The target was phosphopantetheine adenylyltransferase from Rhodospirillum rubrum.

Target sequence: MMPTERIAVYPGTFDPVTNGHLDIISRAARLVDRLTVGVAVNAGKGPLFSLEERVEMVRVAVDKLPTNGATITVVPFANLLMDFACAQGASMIFRGLRAISDFEYEFQMCGMNSRLNSKVETVFLMASERSQFISSRFVKEIGRLGGDIGGFVPAHVRDRLLDRFEEDAESA

Starting minibinder sequence: GRYDLKTLRVVYEDRLREIPDLDAEEILFIVFSPARGTLSMAYYDVAGRLIKATLDLETGEVTREEYGTR

Predicted structure:
Amino acid sequence: MMPTERIAVYPGTFDPVTNGHLDIISRAARLVDRLTVGVAVNAGKGPLFSLEERVEMVRVAVDKLPTNGATITVVPFANLLMDFACAQGASMIFRGLRAISDFEYEFQMCGMNSRLNSKVETVFLMASERSQFISSRFVKEIGRLGGDIGGFVPAHVRDRLLDRFEEDAESA
Amino acid sequence: GRYDLKTLRVVYEDRLREIPDLDAEEILFIVFSPARGTLSMAYYDVAGRLIKATLDLETGEVTREEYGTR
């Protein structure tokens, strides 16, 4: 029996990627041989950034992460998460949790998804204390009000956010 | 606190299941394995011991393993 390579998926919209996401990515990468960061094509209502912009910002951020031999790839997806995970050869899906109170809802969603494919495990990683309040929505809200967002996102993301906020203000 | 969890409670296939008697100070990760029918939690307890608690979602049985102290 040959050893099986451990492959996982970490899905998200990443509109934009934050230091909270990167904390989870770096921790997940230490647990597997290959990690696919899946960028959802459908970002819901009113994404700030296009799919291409979101993928590019994640790739730049991931390329700067210190890794210990794990391969990290960034792949857009538009299909069901479980189908995407299977297409990537993944046996695990990572989810970030900001608080244990989020787990009850997340577990119900996992239970429903497991009916589609029972061979994929879900691994919930708890956000660090520094990261537990960071979300893309929070960063966008604070940034639009002129708050300092440099602690919540990488520099290239901060610059893209500030440029977009200026563009939006000029168009109003 | 955010990590001060005494009981992890879930509903699985309309059954209430729980991991009681947690003295969790820091939760590291939770794993749901539908193929095995288990929910596992890795944590440091208040004494700094690394514990893995595994819940069999079908039977409600809980096992705990200690993996050292930090």
């Amino acid at each position: 029996m040959m050893p099986t390579e451990r492959i996982a998926v970490y899905p998200g919209t990443f509109d934009p990627v934050t230091n909270g996401h990167l904390d989870i990515i770096s921790r997940a990468a230490r647990l597997v041989d290959r990690l696919t960061v899946g960028v959802a094509v459908n970002a819901g209502k009113g994404p700030l950034f296009s799919l291409e912009e979101r993928v590019e910002m994640v790739r730049v951020a991931v390329d700067k992460l210190p890794t210990n031999g794990a391969t990290i790839t960034v792949v857009p997806f538009a299909n069901l998460l479980m189908d995407f995970a299977c297409a990537q050869g993944a046996s695990m899906i990572f989810r970030g949790l900001r608080a244990i109170s989020d787990f009850e809802y997340e577990f119900q969603m996992c239970g429903m998804n497991s009916r589609l494919n029972s061979k994929v495990e879900t691994v919930f990683l708890m956000a660090s204390e520094r990261s537990q309040f960071i979300s893309s929505r929070f960063v966008k809200e604070i940034g639009r009000l002129g708050g300092d967002i440099g602690g919540f996102v990488p520099a290239h993301v901060r610059d893209r956010l500030l440029d977009r906020f200026e563009e939006d203000a000029e168009s109003a | 606190g955010r990590y001060d969890l005494k009981t992890l409670r879930v509903v699985y296939e309309d059954r209430l299941r729980e991991i009681p008697d947690l003295d969790a100070e820091e939760i590291l990760f939770i794993v749901f394995s539908p193929a095995r029918g288990t929910l596992s939690m890795a944590y440091y307890d208040v004494a700094g011991r690394l514990i893995k608690a595994t819940l069999d979602l079908e039977t409600g049985e809980v096992t705990r393993e200690e993996y050292g102290t930090r």

All structures and outcomes here were predicted by a model, and none was tested by experiment.

## Mutant 1: Phe29→Met/Tyr67→Phe

In the binder's third strand, Phe29 only grazed target Val123, Phe124 and Leu125, while Tyr67, in the sixth, made no lasting contact. The double mutant was superior by the score and became the baseline. Met29 packed against target Val123 and Leu125, and Phe67 stayed clear. A flexible side chain may have fitted this hydrophobic strand more closely than a rigid ring, though neither swap was tested alone.

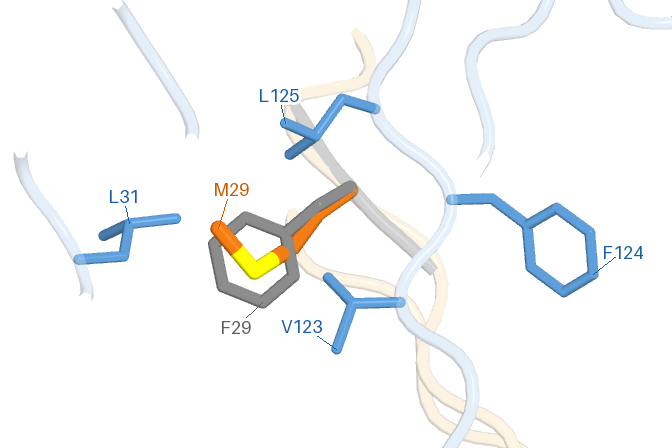
Phe29→Met beside target Leu31, Val123, Phe124 and Leu125, with the old side chain gray, the new one orange and target residues blue. In every panel, a dashed line is a polar contact in that particular model; the description keeps to bonds found in a majority of the models.

## Mutant 2: Tyr3→Arg/Pro34→Phe

Both swaps lay in binder loops, where Tyr3 rested on target Met126 and Pro34 on target Ser114 and Ser118. The score placed this mutant below the baseline. Arg3 found no steady partner. Phe34 kept proline's contacts and added target Arg115, but binder Phe32 lost its hold on target Ser114. The bulky ring may have displaced its neighbor, or the lost tyrosine contact may have mattered.

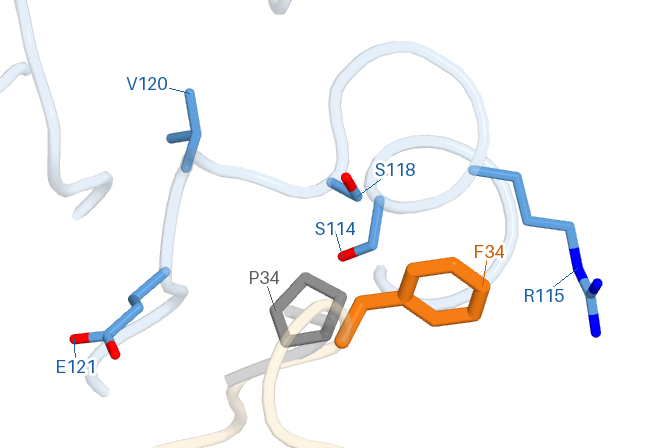
Pro34→Phe with target Ser114, Arg115, Ser118, Val120 and Glu121.

## Mutant 3: Leu16→Val

Leu16, in the binder's second strand, had no regular contact with the target. The mutant proved superior by the score, and the swap was kept. Val16 was equally detached, so the contacts offered no explanation. Beta-branched residues suit strands, and valine may have helped the binder's own fold.

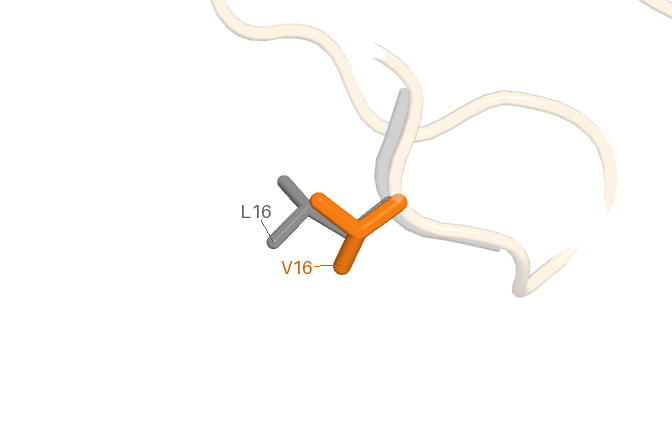
Leu16→Val, with no target residue near enough to be drawn.

## Mutant 4: Leu8→Gly

From the binder's first strand, Leu8 packed against Ile100 and Phe103 on a target helix. By the score, the mutant was far inferior. Gly8 touched neither, and binder Val10 lost target Phe103 and Phe107. Binder Tyr3 shifted from target Ile100 to Phe103, Leu5 reached target Ile100, and Leu28 gained a backbone hydrogen bond to target Met126. These adjustments apparently could not make up for an uncovered hydrophobic patch and a more flexible strand.

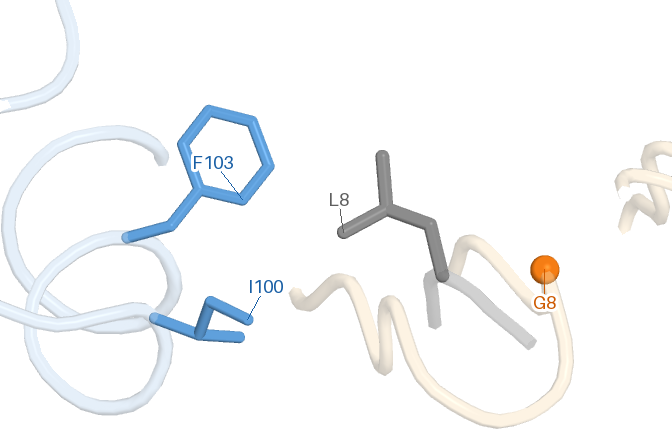
Leu8→Gly with target Ile100 and Phe103.

## Mutant 5: Phe32→His/Pro34→Arg

Binder Phe32 lay against target Phe107, Cys110 and Ser114, its backbone hydrogen-bonded to target Thr122. Nearby, Pro34 touched target Ser114, Ser118 and Val120. This pair fell far below the baseline in score. His32 retained only Phe107 and the backbone bond. Arg34 hydrogen-bonded to Ser114 and the Cys110 backbone but left Ser118 and Val120, while binder Val31 gained contact with target Glu121. The new polar bonds were probably poor compensation for the lost packing.

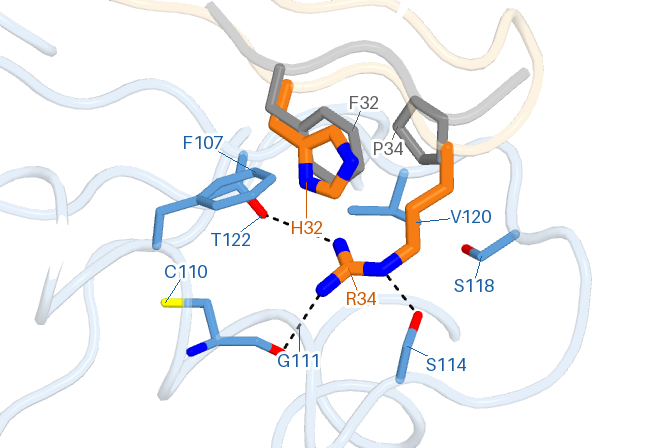
Phe32→His/Pro34→Arg among target residues including Phe107, Cys110, Ser114, Ser118 and Thr122.

## Mutant 6: Leu39→Phe

Leu39 reached from the binder's fourth strand to target Phe103 and Phe107. The swap gave a markedly inferior score. Phe39 touched only Phe103, which binder Val10 no longer reached, although binder Gly1 gained a backbone hydrogen bond to target Ala127. The larger ring seemed to crowd a cluster that leucine already filled.

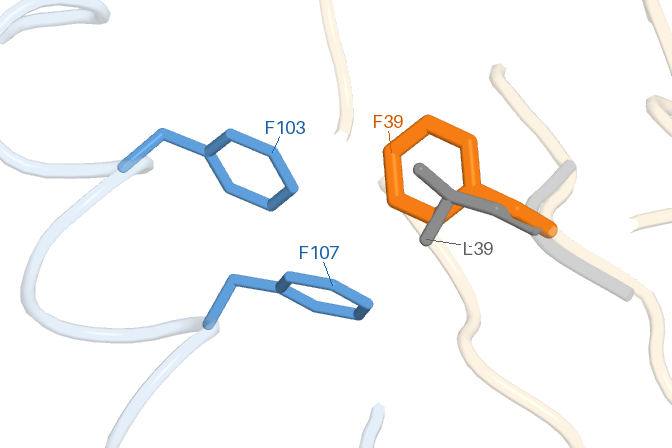
Leu39→Phe with target Phe103 and Phe107.

## Mutant 7: Leu8→Lys/Ser33→Leu

Binder Leu8 covered target Ile100 and Phe103, and Ser33, in the third strand, touched and hydrogen-bonded to target Glu121. The mutant was far inferior by the score. The model could not place it reliably on the target, so its contacts were unknown. A charge on the hydrophobic patch was a plausible cause, as was a bulky nonpolar group beside the glutamate.

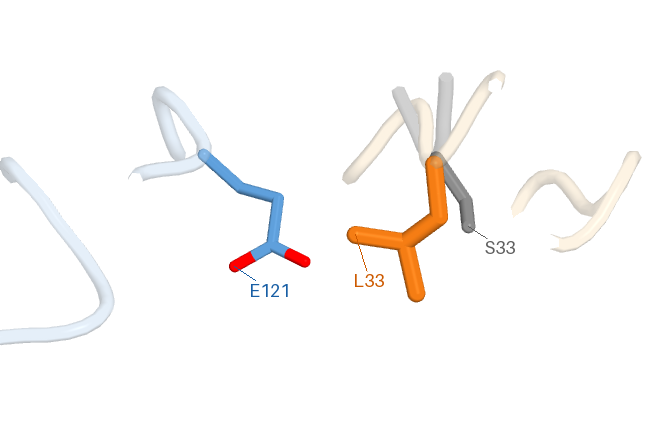
Ser33→Leu with target Glu121.

## Mutant 8: Val11→Pro/Phe32→Tyr

Val11, in the binder's first strand, just brushed target Glu104 and Phe107, while Phe32 packed on target Phe107, Cys110 and Ser114. Superior by the score, this mutant became the new baseline.

Pro11 settled against target Glu104, Phe107 and Gln108. Tyr32 preserved the ring's packing and the backbone bond to target Thr122, and added a hydrogen bond to Ser114. Binder Arg9 formed a salt bridge with target Glu104, while binder Tyr12 left Phe107. Proline may have reshaped the strand to meet the helix, but its contribution could not be separated from the tyrosine's.

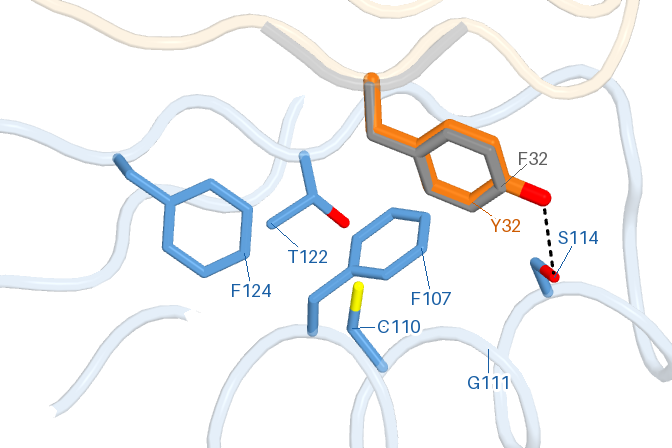
Phe32→Tyr among target residues including Phe107, Cys110, Ser114, Thr122 and Phe124.

## Mutant 9: Tyr32→Glu/Ser33→Glu

Binder Tyr32 spanned target Phe107, Cys110 and Ser114, and Ser33 hydrogen-bonded to target Glu121. With both replaced, the score was greatly inferior. No dependable binding arrangement was predicted. Glu32 would have brought a charge to a site suited to an aromatic ring, and Glu33 could have repelled target Glu121.

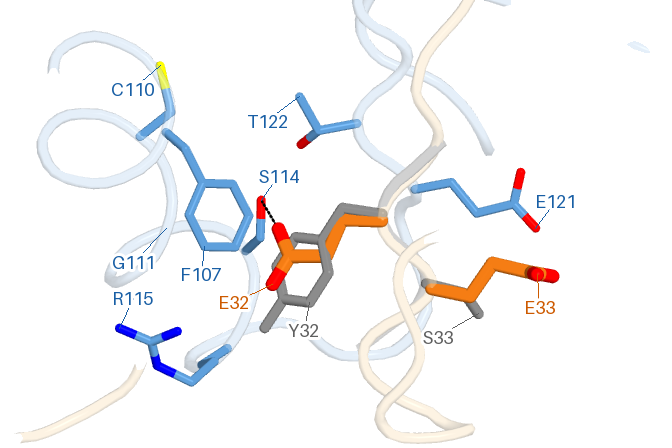
Tyr32→Glu/Ser33→Glu near target residues including Phe107, Cys110, Ser114 and Glu121.

## Mutant 10: Arg2→Tyr/Tyr3→Phe

In the binder's N-terminal loop, the Arg2 backbone hydrogen-bonded to target Glu129, and Tyr3 leaned on target Ile100 and Met126. The score was essentially unchanged, and the baseline stood. Neither new residue held a steady contact, which suggested that the loop's original contacts had contributed little.

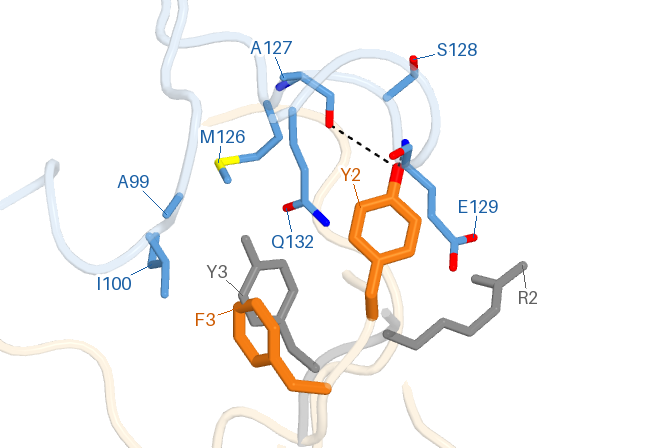
Arg2→Tyr/Tyr3→Phe near target residues including Ile100, Met126 and Glu129.

## Mutant 11: Leu8→Glu/Leu39→Phe

These two binder leucines shared target Phe103, with Leu8 also touching target Ile100 and Leu39 target Phe107. The mutant was inferior by a wide margin in score. Its position on the target was too uncertain to assign contacts. Leu39→Phe had already been costly alone, so the burden of putting a carboxylate on the hydrophobic patch could not be judged separately.

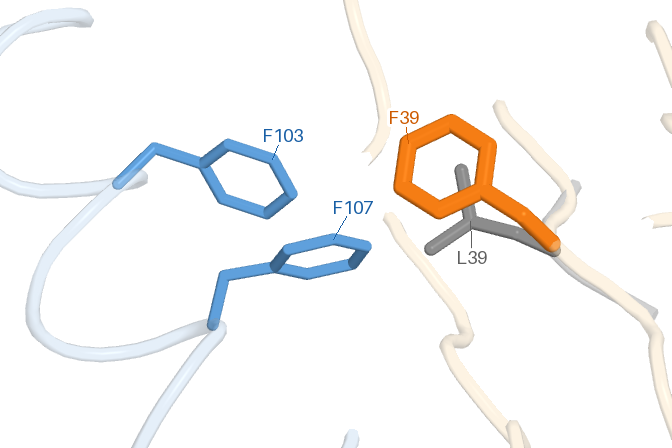
Leu39→Phe alongside target Phe103 and Phe107.

## Mutant 12: Gly1→Arg/Arg2→Pro

At the binder's tip, Gly1 skimmed target Glu129, to which the Arg2 backbone was hydrogen-bonded. Mutant and baseline scored about equally, so neither swap was kept. Arg1 made no lasting contact, and Pro2, which has no backbone NH, simply packed on Glu129. Binder Met29 also reached target Leu31. Again the terminus appeared tolerant.

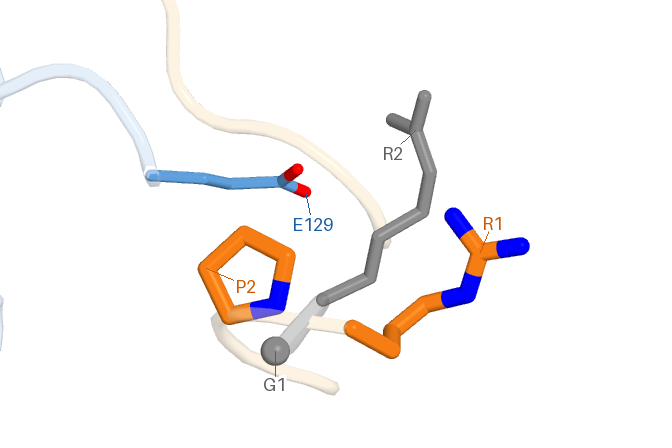
Gly1→Arg/Arg2→Pro with target Glu129.

## Mutant 13: Tyr32→Phe/Leu39→Ile

Binder Tyr32 combined ring packing with a hydrogen bond to target Ser114, and Leu39 bridged target Phe103 and Phe107. The result was level with the baseline by the score and was not adopted. Phe32 kept the packing and backbone bond without the Ser114 hydrogen bond. Ile39 touched only Phe107, and binder Arg36 lost its salt bridge to target Glu121. The ring at 32 thus seemed more important than its hydroxyl, and an aliphatic residue of leucine's size seemed adequate at 39.

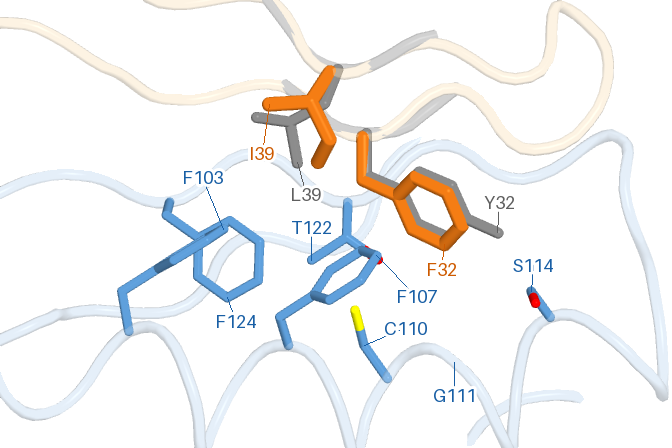
Tyr32→Phe/Leu39→Ile among target residues including Phe103, Phe107, Cys110 and Ser114.

## Mutant 14: Leu39→Phe

This swap was repeated on the baseline containing Pro11 and Tyr32, where binder Leu39 still met target Phe103 and Phe107. Once more it was far inferior by the score. Phe39 touched both target rings this time, but binder Val10 again lost Phe103, and binder Arg9 lost its packing and salt bridge with target Glu104. The extra bulk probably pushed the binder's first strand away from the helix.

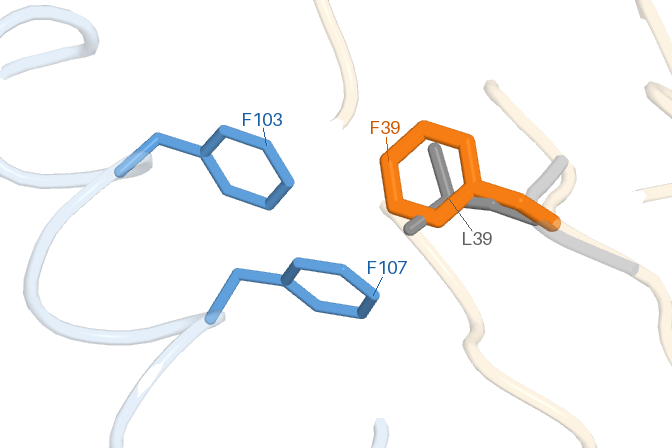
Leu39→Phe next to target Phe103 and Phe107.

## Mutant 15: Ser33→Ala

The hydroxyl of binder Ser33 hydrogen-bonded to target Glu121. Removing it made no appreciable difference to the score, and serine stayed. Ala33 still packed on Glu121, and binder Met29 picked up target Leu31. The hydrogen bond therefore looked dispensable, and its loss alone was unlikely to explain mutants 7 and 9.

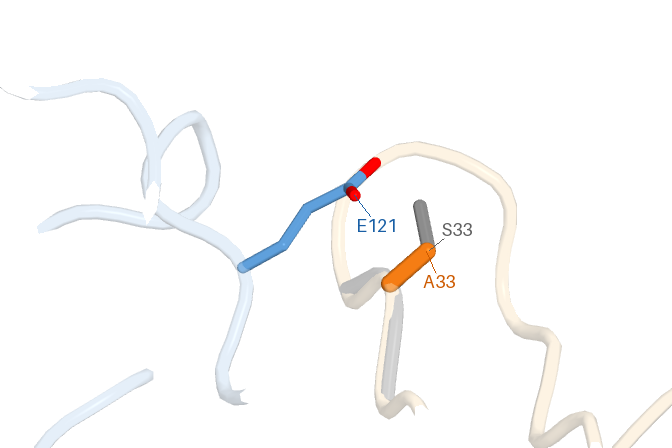
Ser33→Ala with target Glu121.

## Mutant 16: Tyr32→Ala/Pro34→Asn

Binder Tyr32 covered target Phe107, Cys110 and Ser114, with Pro34 adjoining target Ser114 and Ser118. The score showed this mutant to be much inferior. Ala32 kept only Phe107 and the backbone bond to target Thr122. Asn34 touched Ser114 and hydrogen-bonded to its backbone but lost Ser118, and the salt bridge from binder Arg9 to target Glu104 disappeared. As in mutant 5, a new polar bond apparently could not replace the packing of the two rings.

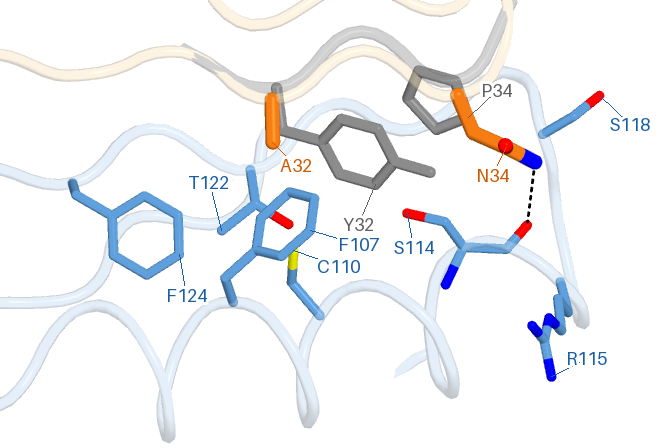
Tyr32→Ala/Pro34→Asn among target residues including Phe107, Cys110, Ser114 and Ser118.

## Mutant 17: Tyr3→Gln

Binder Tyr3 lay on target Ile100 and Met126. The mutant was neither superior nor inferior by the score, leaving the baseline in place. Gln3 had no stable contact, and binder Tyr32 lost target Cys110. The tyrosine at 3 appeared expendable, which made Pro34→Phe the likelier cause of the decline in mutant 2.

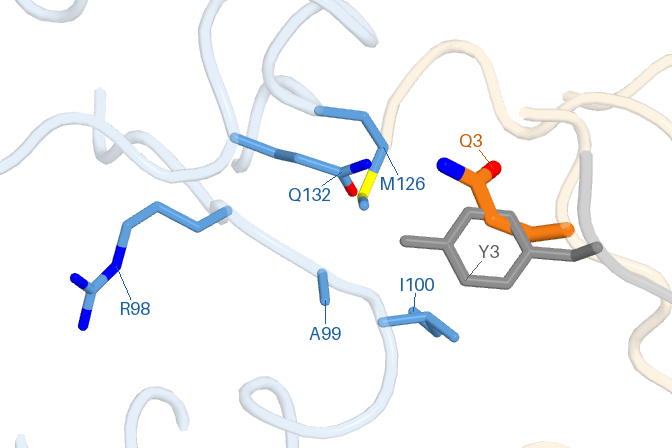
Tyr3→Gln near target residues including Ile100, Met126 and Gln132.

## Mutant 18: Leu28→Phe/Val31→Gly

In the binder's third strand, Leu28 lightly touched target Arg27, Phe124, Leu125 and Met126, and Val31 packed on target Val123. A sharply inferior score followed. Phe28 made a backbone hydrogen bond to target Met126, while Gly31 scarcely reached target Thr122 and Val123. Glycine removed packing and may have loosened the strand pairing, although the added ring could also have been responsible.

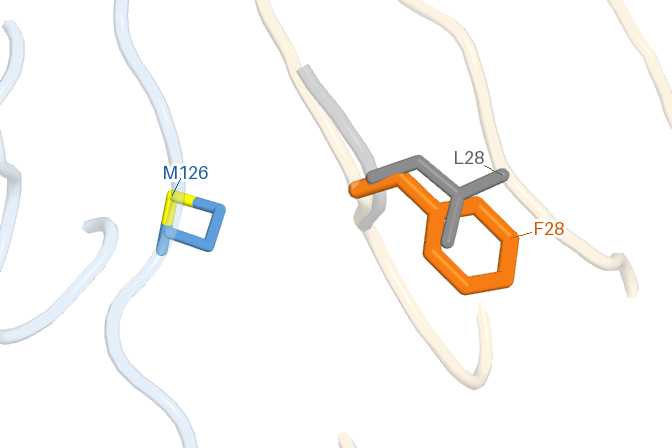
Leu28→Phe with target Met126.

## The final design

Mutant 8 was the best overall and far superior to the starting design by the score, with a confidently predicted interface. It carried Val11→Pro/Leu16→Val/Phe29→Met/Phe32→Tyr/Tyr67→Phe.

Final sequence: GRYDLKTLRVPYEDRVREIPDLDAEEILMIVYSPARGTLSMAYYDVAGRLIKATLDLETGEVTREEFGTR

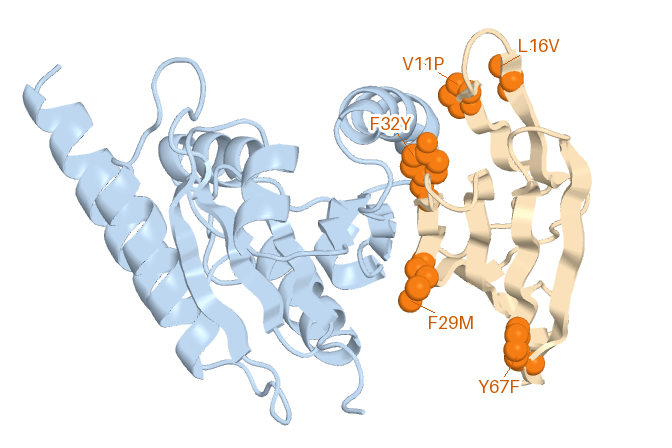
The final complex, with the target pale blue, the binder pale orange and side chains that differ from the start shown as orange spheres.

The predictions favored a binder that paired with the target's Glu121–Met126 strand and covered the hydrophobic face of the neighboring helix. Binder Ile30, Tyr32 and Ala35 supplied backbone hydrogen bonds to target Phe124, Thr122 and Ser118, respectively, with Ile27, Met29 and Val31 adding nonpolar packing along the strand.

Against target Ile100, Phe103 and Phe107, the favored binder side chains were aliphatic: leucine at 8, valine at 10, and leucine or isoleucine at 39. Binder position 32 did best with phenylalanine or tyrosine, and 34 with proline, although both were only changed alongside other swaps. Serine or alanine served at 33. Binder Pro11 and the salt bridge from Arg9 to target Glu104 accompanied the best design, while the first three binder residues were comparatively free to vary.

The predictions argued most directly against glycine at binder position 8 and phenylalanine at 39. Paired swaps also warned against charges at 8, small or strongly polar residues at 32, larger side chains at 33, and glycine at 31 together with phenylalanine at 28. Throughout, preserving close hydrophobic packing appeared to count for more than adding a hydrogen bond.